Researcher: The surface in question is a mostly helical patch on an O-methyltransferase, covered by a 73-residue minibinder.

Target: MLKTEQLSLARQMDLVFKELQEELSGLSSGTVFVQIRNNVIGKFGIRHNPLSGRSGTFTDKGEGLTAGQLSSFRLMALESLKFKRRWTHGEISYEFAVRQDIVMVDAVMESNYNMANLMIRYPRNTQAETDHYCG

Starting binder: GEEDEDDISLRELRAQYGGVLRPEFLERLEAAARESGSSSISRATFLRVAREVFEDMDDDEAELKFDIIKEQQ

A model of the two together, with the target as the first chain:
Amino acid sequence: MLKTEQLSLARQMDLVFKELQEELSGLSSGTVFVQIRNNVIGKFGIRHNPLSGRSGTFTDKGEGLTAGQLSSFRLMALESLKFKRRWTHGEISYEFAVRQDIVMVDAVMESNYNMANLMIRYPRNTQAETDHYCG
Amino acid sequence: GEEDEDDISLRELRAQYGGVLRPEFLERLEAAARESGSSSISRATFLRVAREVFEDMDDDEAELKFDIIKEQQ
Repeated sequence: MLKTEQLSLARQMDLVFKELQEELSGLSSGTVFVQIRNNVIGKFGIRHNPLSGRSGTFTDKGEGLTAGQLSSFRLMALESLKFKRRWTHGEISYEFAVRQDIVMVDAVMESNYNMANLMIRYPRNTQAETDHYCG
Repeated sequence: GEEDEDDISLRELRAQYGGVLRPEFLERLEAAARESGSSSISRATFLRVAREVFEDMDDDEAELKFDIIKEQQ
């Protein structure tokens, strides 16, 4: 296994932002999320903020991220990876909003664990059930 | 290749990324440019400074940061 088939998580994150950049150029707030399994991003996308309905119409606000704001967002997303580099299962959500021409980003990390994996560590009197369930 | 293809300008770098890039990193980039008499930083110098400032940053991450900044310019 010598090829770089599994890109680093940082390289994968950059691909996510490159894919989303046109759509982000139309948004001034929202959440970019990535779902990670064994350090591979699988599903990713944008959770849009709620639209506000009033008097039979919905309103949308603001202009999208500028190229400079997007570059800052991308750098912050890369920096966030320093806080957890090894993922078995989880999600990172980047809540962003533009304030006074500056994009603000909050990274929210969710790490998921499976109780079945915990049961494998105590196989004595119950190990057959673990293999039976996972099979 | 082309020399301006792999350089980033330090003009406005602090204004645009001062709240995003670590202050020590920006200061070291500016110092490296002064030593070379330039207002720009090559990819090689950027990577070298990143290694000096961040003990645990790998070359992929540093190269991505360089590329993101260069694309904006």

Modeller: The patch runs from the target's Ala67 to Arg85, with Ser8 to Asp14 alongside, and the binder meets it mainly through helix 4. All structures and binding outcomes here are computed, not measured. Each design changes the parent, the best binder so far.

Researcher: Which way do Phe54→Glu, Leu64→Trp and Gln72→Trp shift affinity?

Modeller: Predicted affinity drops sharply. Glu54 gains a salt bridge to the target's Lys82, and Trp72 lies against its Ala67, Gly68 and Ser71. Trp64 trades leucine's contact with target Arg11 for Met13 and hydrogen-bonds to Asp14. These contacts don't explain the loss.

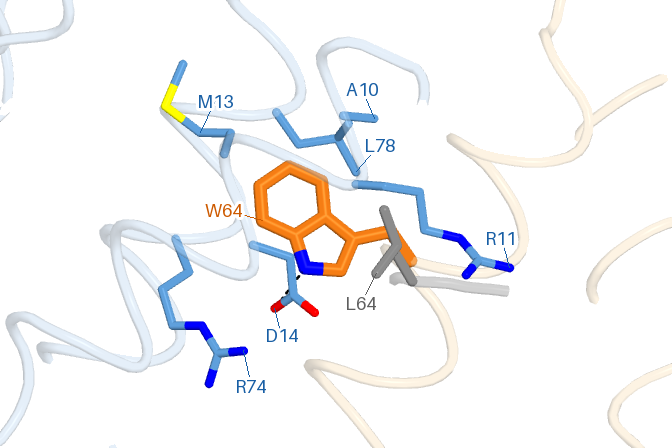
Leu64→Trp beside target Arg11, Met13, Asp14 and Leu78, with the old side chain gray, the new one orange and target residues blue. In every panel, a dashed line is a polar contact in that particular model; a bond that most other predictions lack is treated as absent in the text.

Researcher: What do Gln16→Phe, Lys65→Ala and Glu71→Met do to binding?

Modeller: Predicted binding suffers badly, and no reliable pose emerges. Gln16 only grazed the target, but Lys65 and Glu71 paired with its Glu79 and Arg74. Removing those charges may be responsible.

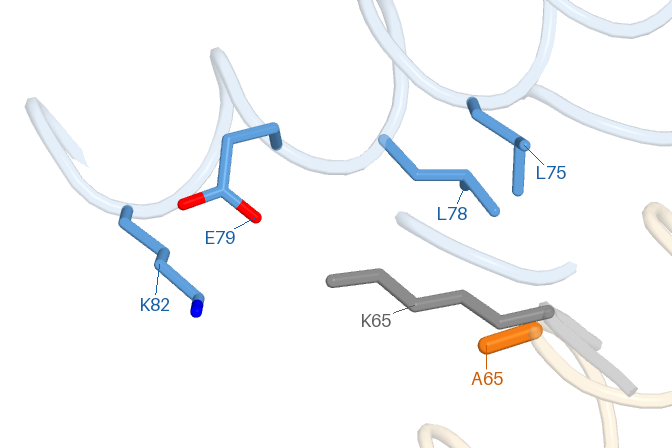
Lys65→Ala, laid onto the parent's pose, near target Leu75, Leu78 and Glu79.

Researcher: How does Tyr17→Pro affect the bound state?

Modeller: It is strongly destabilised in the model. This helix 1 tyrosine hydrogen-bonds to target Ser71 and covers Leu75, whereas proline merely brushes Ser72. Proline probably strains the helix too.

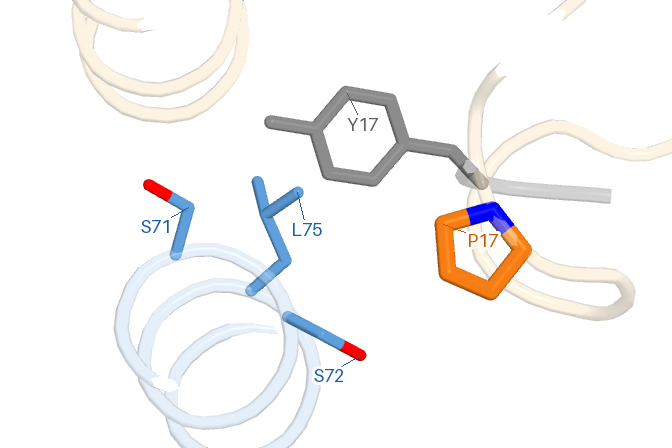
Tyr17→Pro near target Ser71, Ser72 and Leu75.

Researcher: Where does affinity go with Asp60→Val, Glu61→Lys and Lys65→Tyr?

Modeller: Far down, by prediction, with no trustworthy pose. The original helix 4 residues form salt bridges with target Arg11, Arg85 and Glu79, respectively. No replacement can keep its pairing, and Lys61 may repel Arg85.

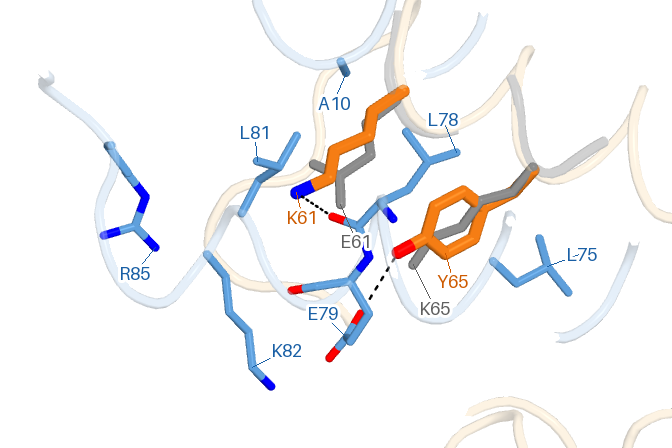
Lys65→Tyr and Glu61→Lys near target Glu79, Lys82 and Arg85.

Researcher: What is the effect of Leu64→Ala, Lys65→Arg and Ile68→Leu?

Modeller: Very unfavourable for predicted binding. Arg65 keeps the bridge to target Glu79, though near the like-charged Lys82, and Leu68 adds target Leu78 to isoleucine's contacts. Ala64 loses target Ala10, Asp14 and Leu78. That lost packing is a plausible cause, but it isn't isolated.

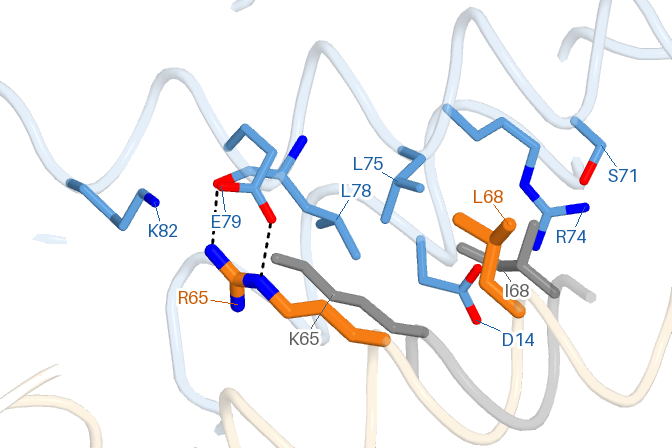
Ile68→Leu and Lys65→Arg near target Arg74, Leu75, Leu78 and Glu79.

Researcher: How does the complex fare with Tyr17→Trp, Glu61→Asn and Ile68→Val?

Modeller: It is predicted to be less stable. Trp17 still covers target Leu75 but lacks the hydrogen bond to Ser71. Asn61 swaps the bridge to target Arg85 for contacts with Ala10 and Leu78, while the smaller Val68 keeps isoleucine's partners. The lost polar links may matter.

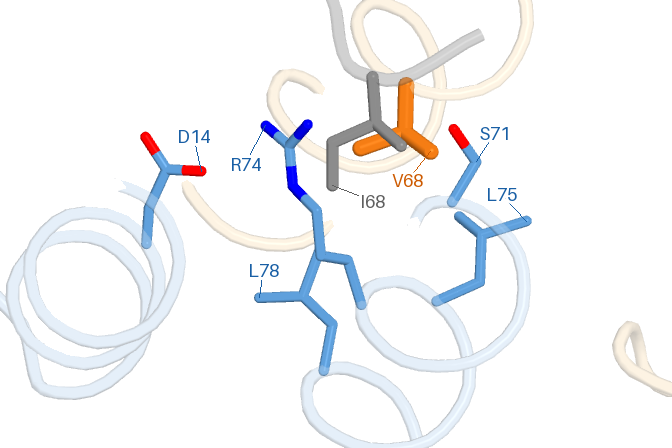
Ile68→Val near target Ser71, Arg74 and Leu75.

Researcher: Which direction does affinity take with Thr45→Ser, Phe54→Tyr and Gln72→Leu?

Modeller: Upward, in the prediction, so this becomes the parent. Ser45 makes no steady contact, and Tyr54 just reaches target Glu79. Leu72 gives up glutamine's hydrogen bond to target Gly68 but packs against Ala67, Gly68 and Ser71, while binder Gln16 now hydrogen-bonds to target Ser72. Leucine may suit these small residues, though the credit can't be divided.

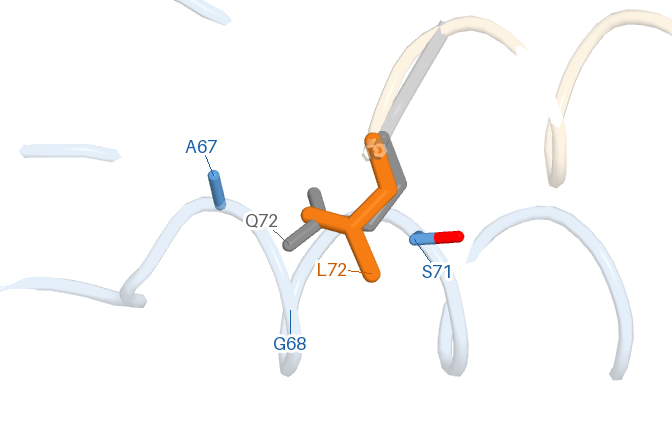
Gln72→Leu near target Ala67, Gly68 and Ser71.

Researcher: What does Met57→Gly do to binding?

Modeller: Predicted binding is essentially unaltered, and the parent stays. This loop methionine has no steady target contact, and glycine only skims target Arg85, so there seems little to lose.

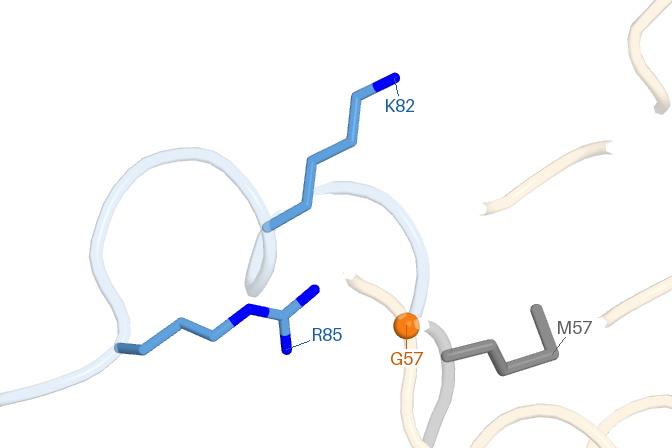
Met57→Gly near target Lys82 and Arg85.

Researcher: What is the impact of Gln16→Gly on the bound state?

Modeller: A large predicted destabilisation. In this parent, Gln16 hydrogen-bonds to the target's Gly68 backbone and Ser72. Glycine loses those bonds and may loosen helix 1. Binder Val20 also slips off target Met76.

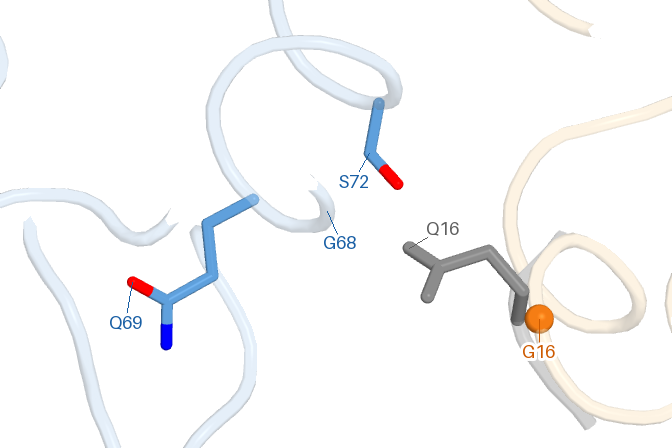
Gln16→Gly near target Gly68, Gln69 and Ser72.

Researcher: How does affinity move with Gln16→Asn, Tyr17→His and Ile68→Pro?

Modeller: It is expected to fall steeply. The shorter Asn16 hardly reaches target Ser72, although His17 hydrogen-bonds to both Ser71 and Ser72. Pro68 still touches target Arg74 and Leu75 but may distort helix 4; binder Leu64 loses target Leu78.

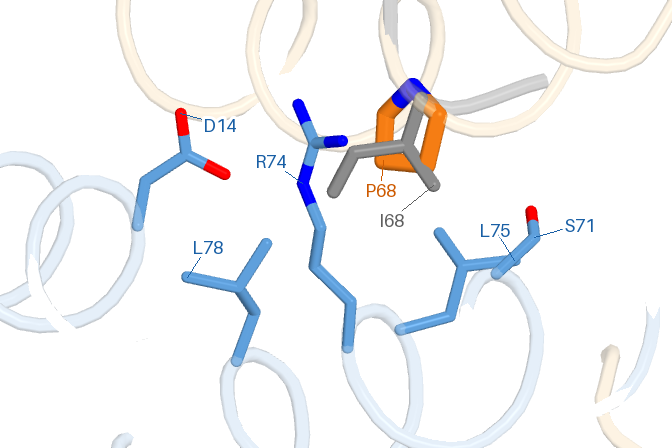
Ile68→Pro near target Ser71, Arg74 and Leu75.

Researcher: How does binding respond to Val20→Trp, Glu63→Lys and Ile69→Ser?

Modeller: It suffers heavily in the model. Loop residue Val20 sits against target Ser72, Leu75 and Met76, but tryptophan keeps only Met76. Ser69 all but leaves target Leu75, and position 63 stays peripheral. Binder Gln16 loses its hydrogen bonds too. Uncovering Leu75 probably contributes.

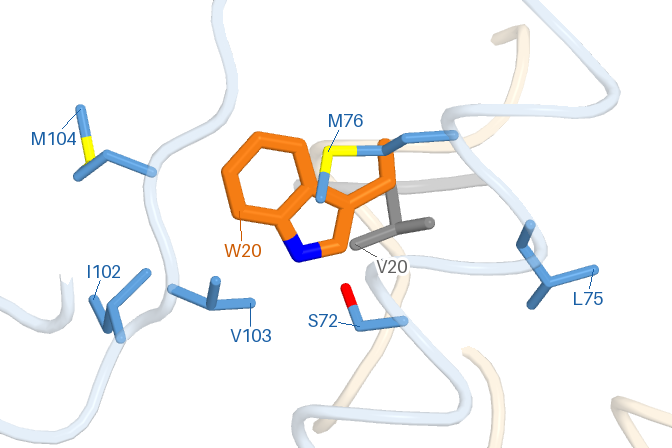
Val20→Trp near target Ser72, Leu75 and Met76.

Researcher: What does Lys65→Arg alone do to the bound state?

Modeller: It is predicted to be stabilised, making this the parent. Arginine keeps the bridge to target Glu79 and the packing on Leu75, and adds Leu78, which lysine misses in the previous parent. Its longer side chain may span this mixed surface better. The earlier loss with Arg65 probably involves its accompanying changes.

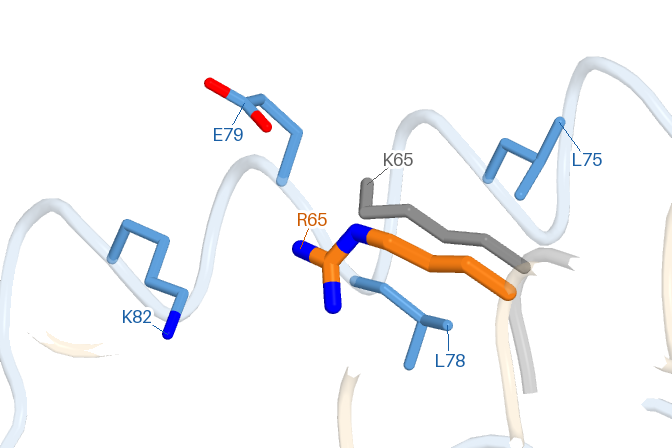
Lys65→Arg near target Leu75, Leu78, Glu79 and Lys82.

Researcher: Which way does Asp60→Ile shift affinity?

Modeller: Neither way; predicted affinity is about the same, and the parent stays. Isoleucine gives up the salt bridge but still rests against target Arg11, suggesting that this charge pair is dispensable.

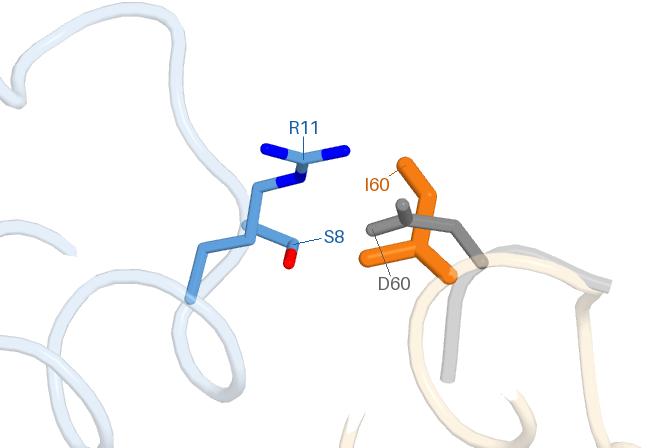
Asp60→Ile near target Ser8 and Arg11.

Researcher: What effect do Asp60→Gln, Leu64→Met and Ile68→Val have on binding?

Modeller: A strongly unfavourable one, by prediction, with no dependable pose. Since position 60 tolerates isoleucine, suspicion falls on the others. Flexible methionine and smaller valine may fit poorly where Leu64 and Ile68 span the target from Ala10 to Leu75.

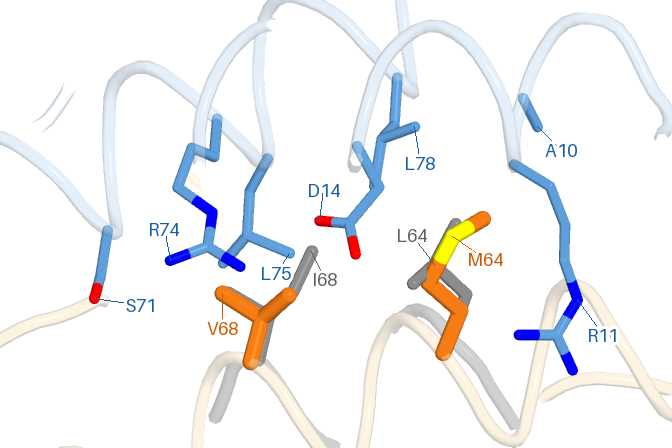
Leu64→Met and Ile68→Val near target Ala10, Asp14, Leu75 and Leu78.

Researcher: How do Arg22→Trp, Asp56→Gln and Arg65→Lys affect the complex?

Modeller: The modelled complex is much less stable. In this parent, loop residues Arg22 and Asp56 pair with target Glu79 and Arg85. Trp22 instead leans on target Lys82, and Gln56 scarcely meets Arg85. Lys65 keeps arginine's partners, including Leu78, so that contact alone can't explain arginine's advantage. The broken loop bridges may add to the cost of reverting.

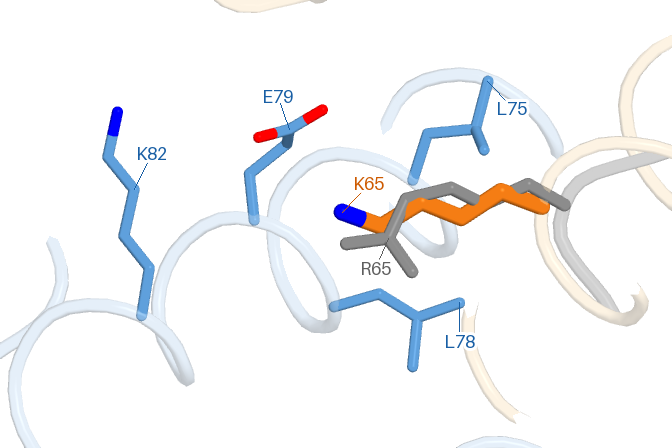
Arg65→Lys near target Leu75, Leu78 and Glu79.

Researcher: Where do Asp67→Tyr, Glu71→Gln and Leu72→Glu take affinity?

Modeller: Predicted affinity drops. Binder position 67 stays clear of the target, and neutral Gln71 loses the bridge to target Arg74. Glu72 keeps leucine's partners and hydrogen-bonds to target Ser71, but binder Gln16 loses its hydrogen bonds. Either loss could contribute.

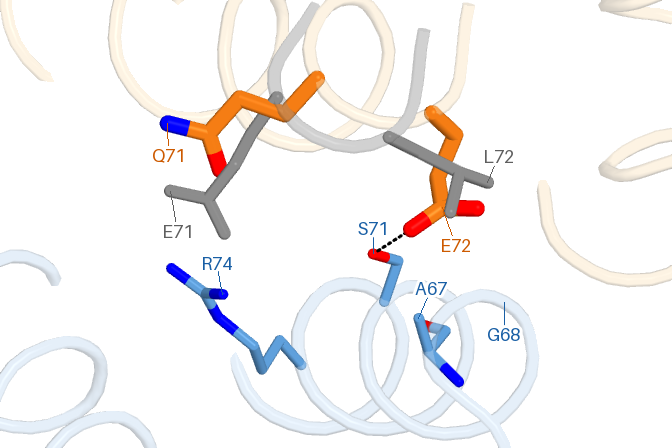
Leu72→Glu and Glu71→Gln near target Ala67, Gly68, Ser71 and Arg74.

Researcher: What happens to binding with Tyr17→Phe, Tyr54→Asn and Ile68→Asp?

Modeller: It is predicted to suffer severely, and the pose is uncertain. Phe17 lacks the hydroxyl that bonds to target Ser71, and Asn54 may be too short for the hydrogen bond Tyr54 now makes to target Glu79. Asp68 would put a charge against target Leu75.

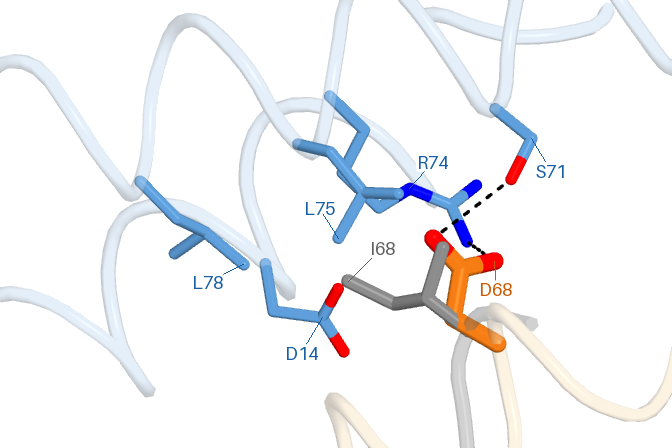
Ile68→Asp near target Asp14, Arg74 and Leu75.

Researcher: How does Ile68→Asn affect the bound state?

Modeller: It is greatly destabilised in the model. Asparagine hydrogen-bonds to target Asp14 and Arg74 but abandons Ser71 and Leu75. The new bonds apparently can't replace isoleucine's nonpolar packing.

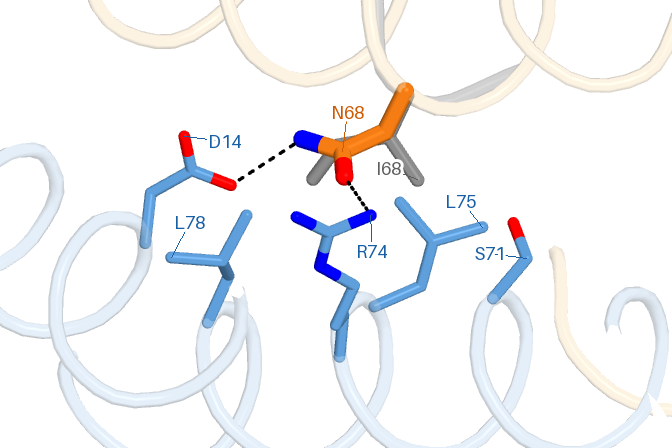
Ile68→Asn near target Asp14, Ser71, Arg74 and Leu75.

Researcher: In which direction does Glu63→Asp move affinity?

Modeller: Neither; predicted affinity holds roughly level, and the parent stays. Both acids only graze target Arg11, so the shortening probably matters little.

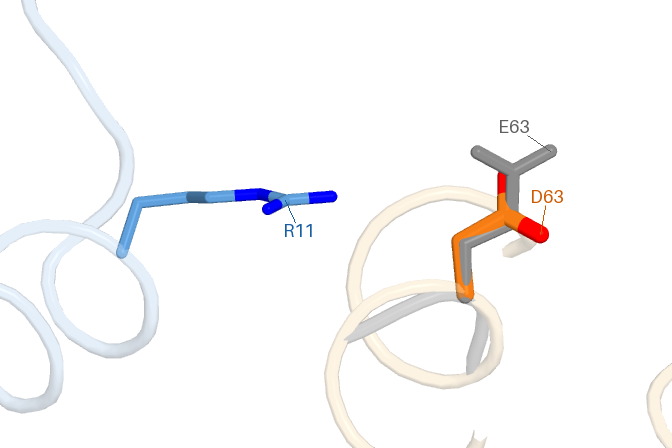
Glu63→Asp near target Arg11.

Researcher: Which design is best overall?

Modeller: The one carrying Thr45→Ser, Phe54→Tyr, Gln72→Leu and Lys65→Arg. It has a confidently modelled interface and far better predicted binding than the start.

Final binder: GEEDEDDISLRELRAQYGGVLRPEFLERLEAAARESGSSSISRASFLRVAREVYEDMDDDEAELRFDIIKELQ

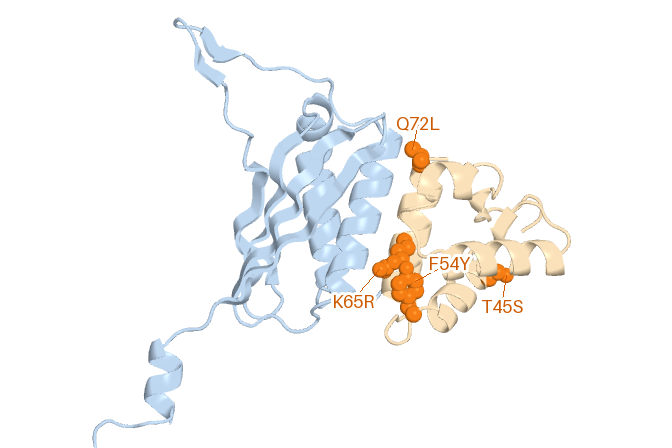
The final complex, with the target pale blue, the binder pale orange and side chains that differ from the start as orange spheres.

Researcher: What does this target want from a binder?

Modeller: The predictions favour nonpolar cover over the target's Leu75 and Leu78, supplied by binder Val20, Leu64, Ile68 and Ile69, with Leu72 over the small residues nearby. Around that, they favour binder Gln16 and Tyr17 hydrogen-bonding to target Ser72 and Ser71. Target Glu79 is met by binder Arg65, Arg22 and Tyr54, and target Arg74, Lys82 and Arg85 by binder Glu71, Glu61 and Asp56.

Single changes give the firmest support, for binder Gln16, Tyr17, Arg65 and Ile68; the rest comes from combined changes and contacts. Binder positions 57, 60 and 63 tolerate the single changes tried. The predictions argue against glycine or proline in the contacting helices, a polar side chain at position 68, and removing several charge pairs at once.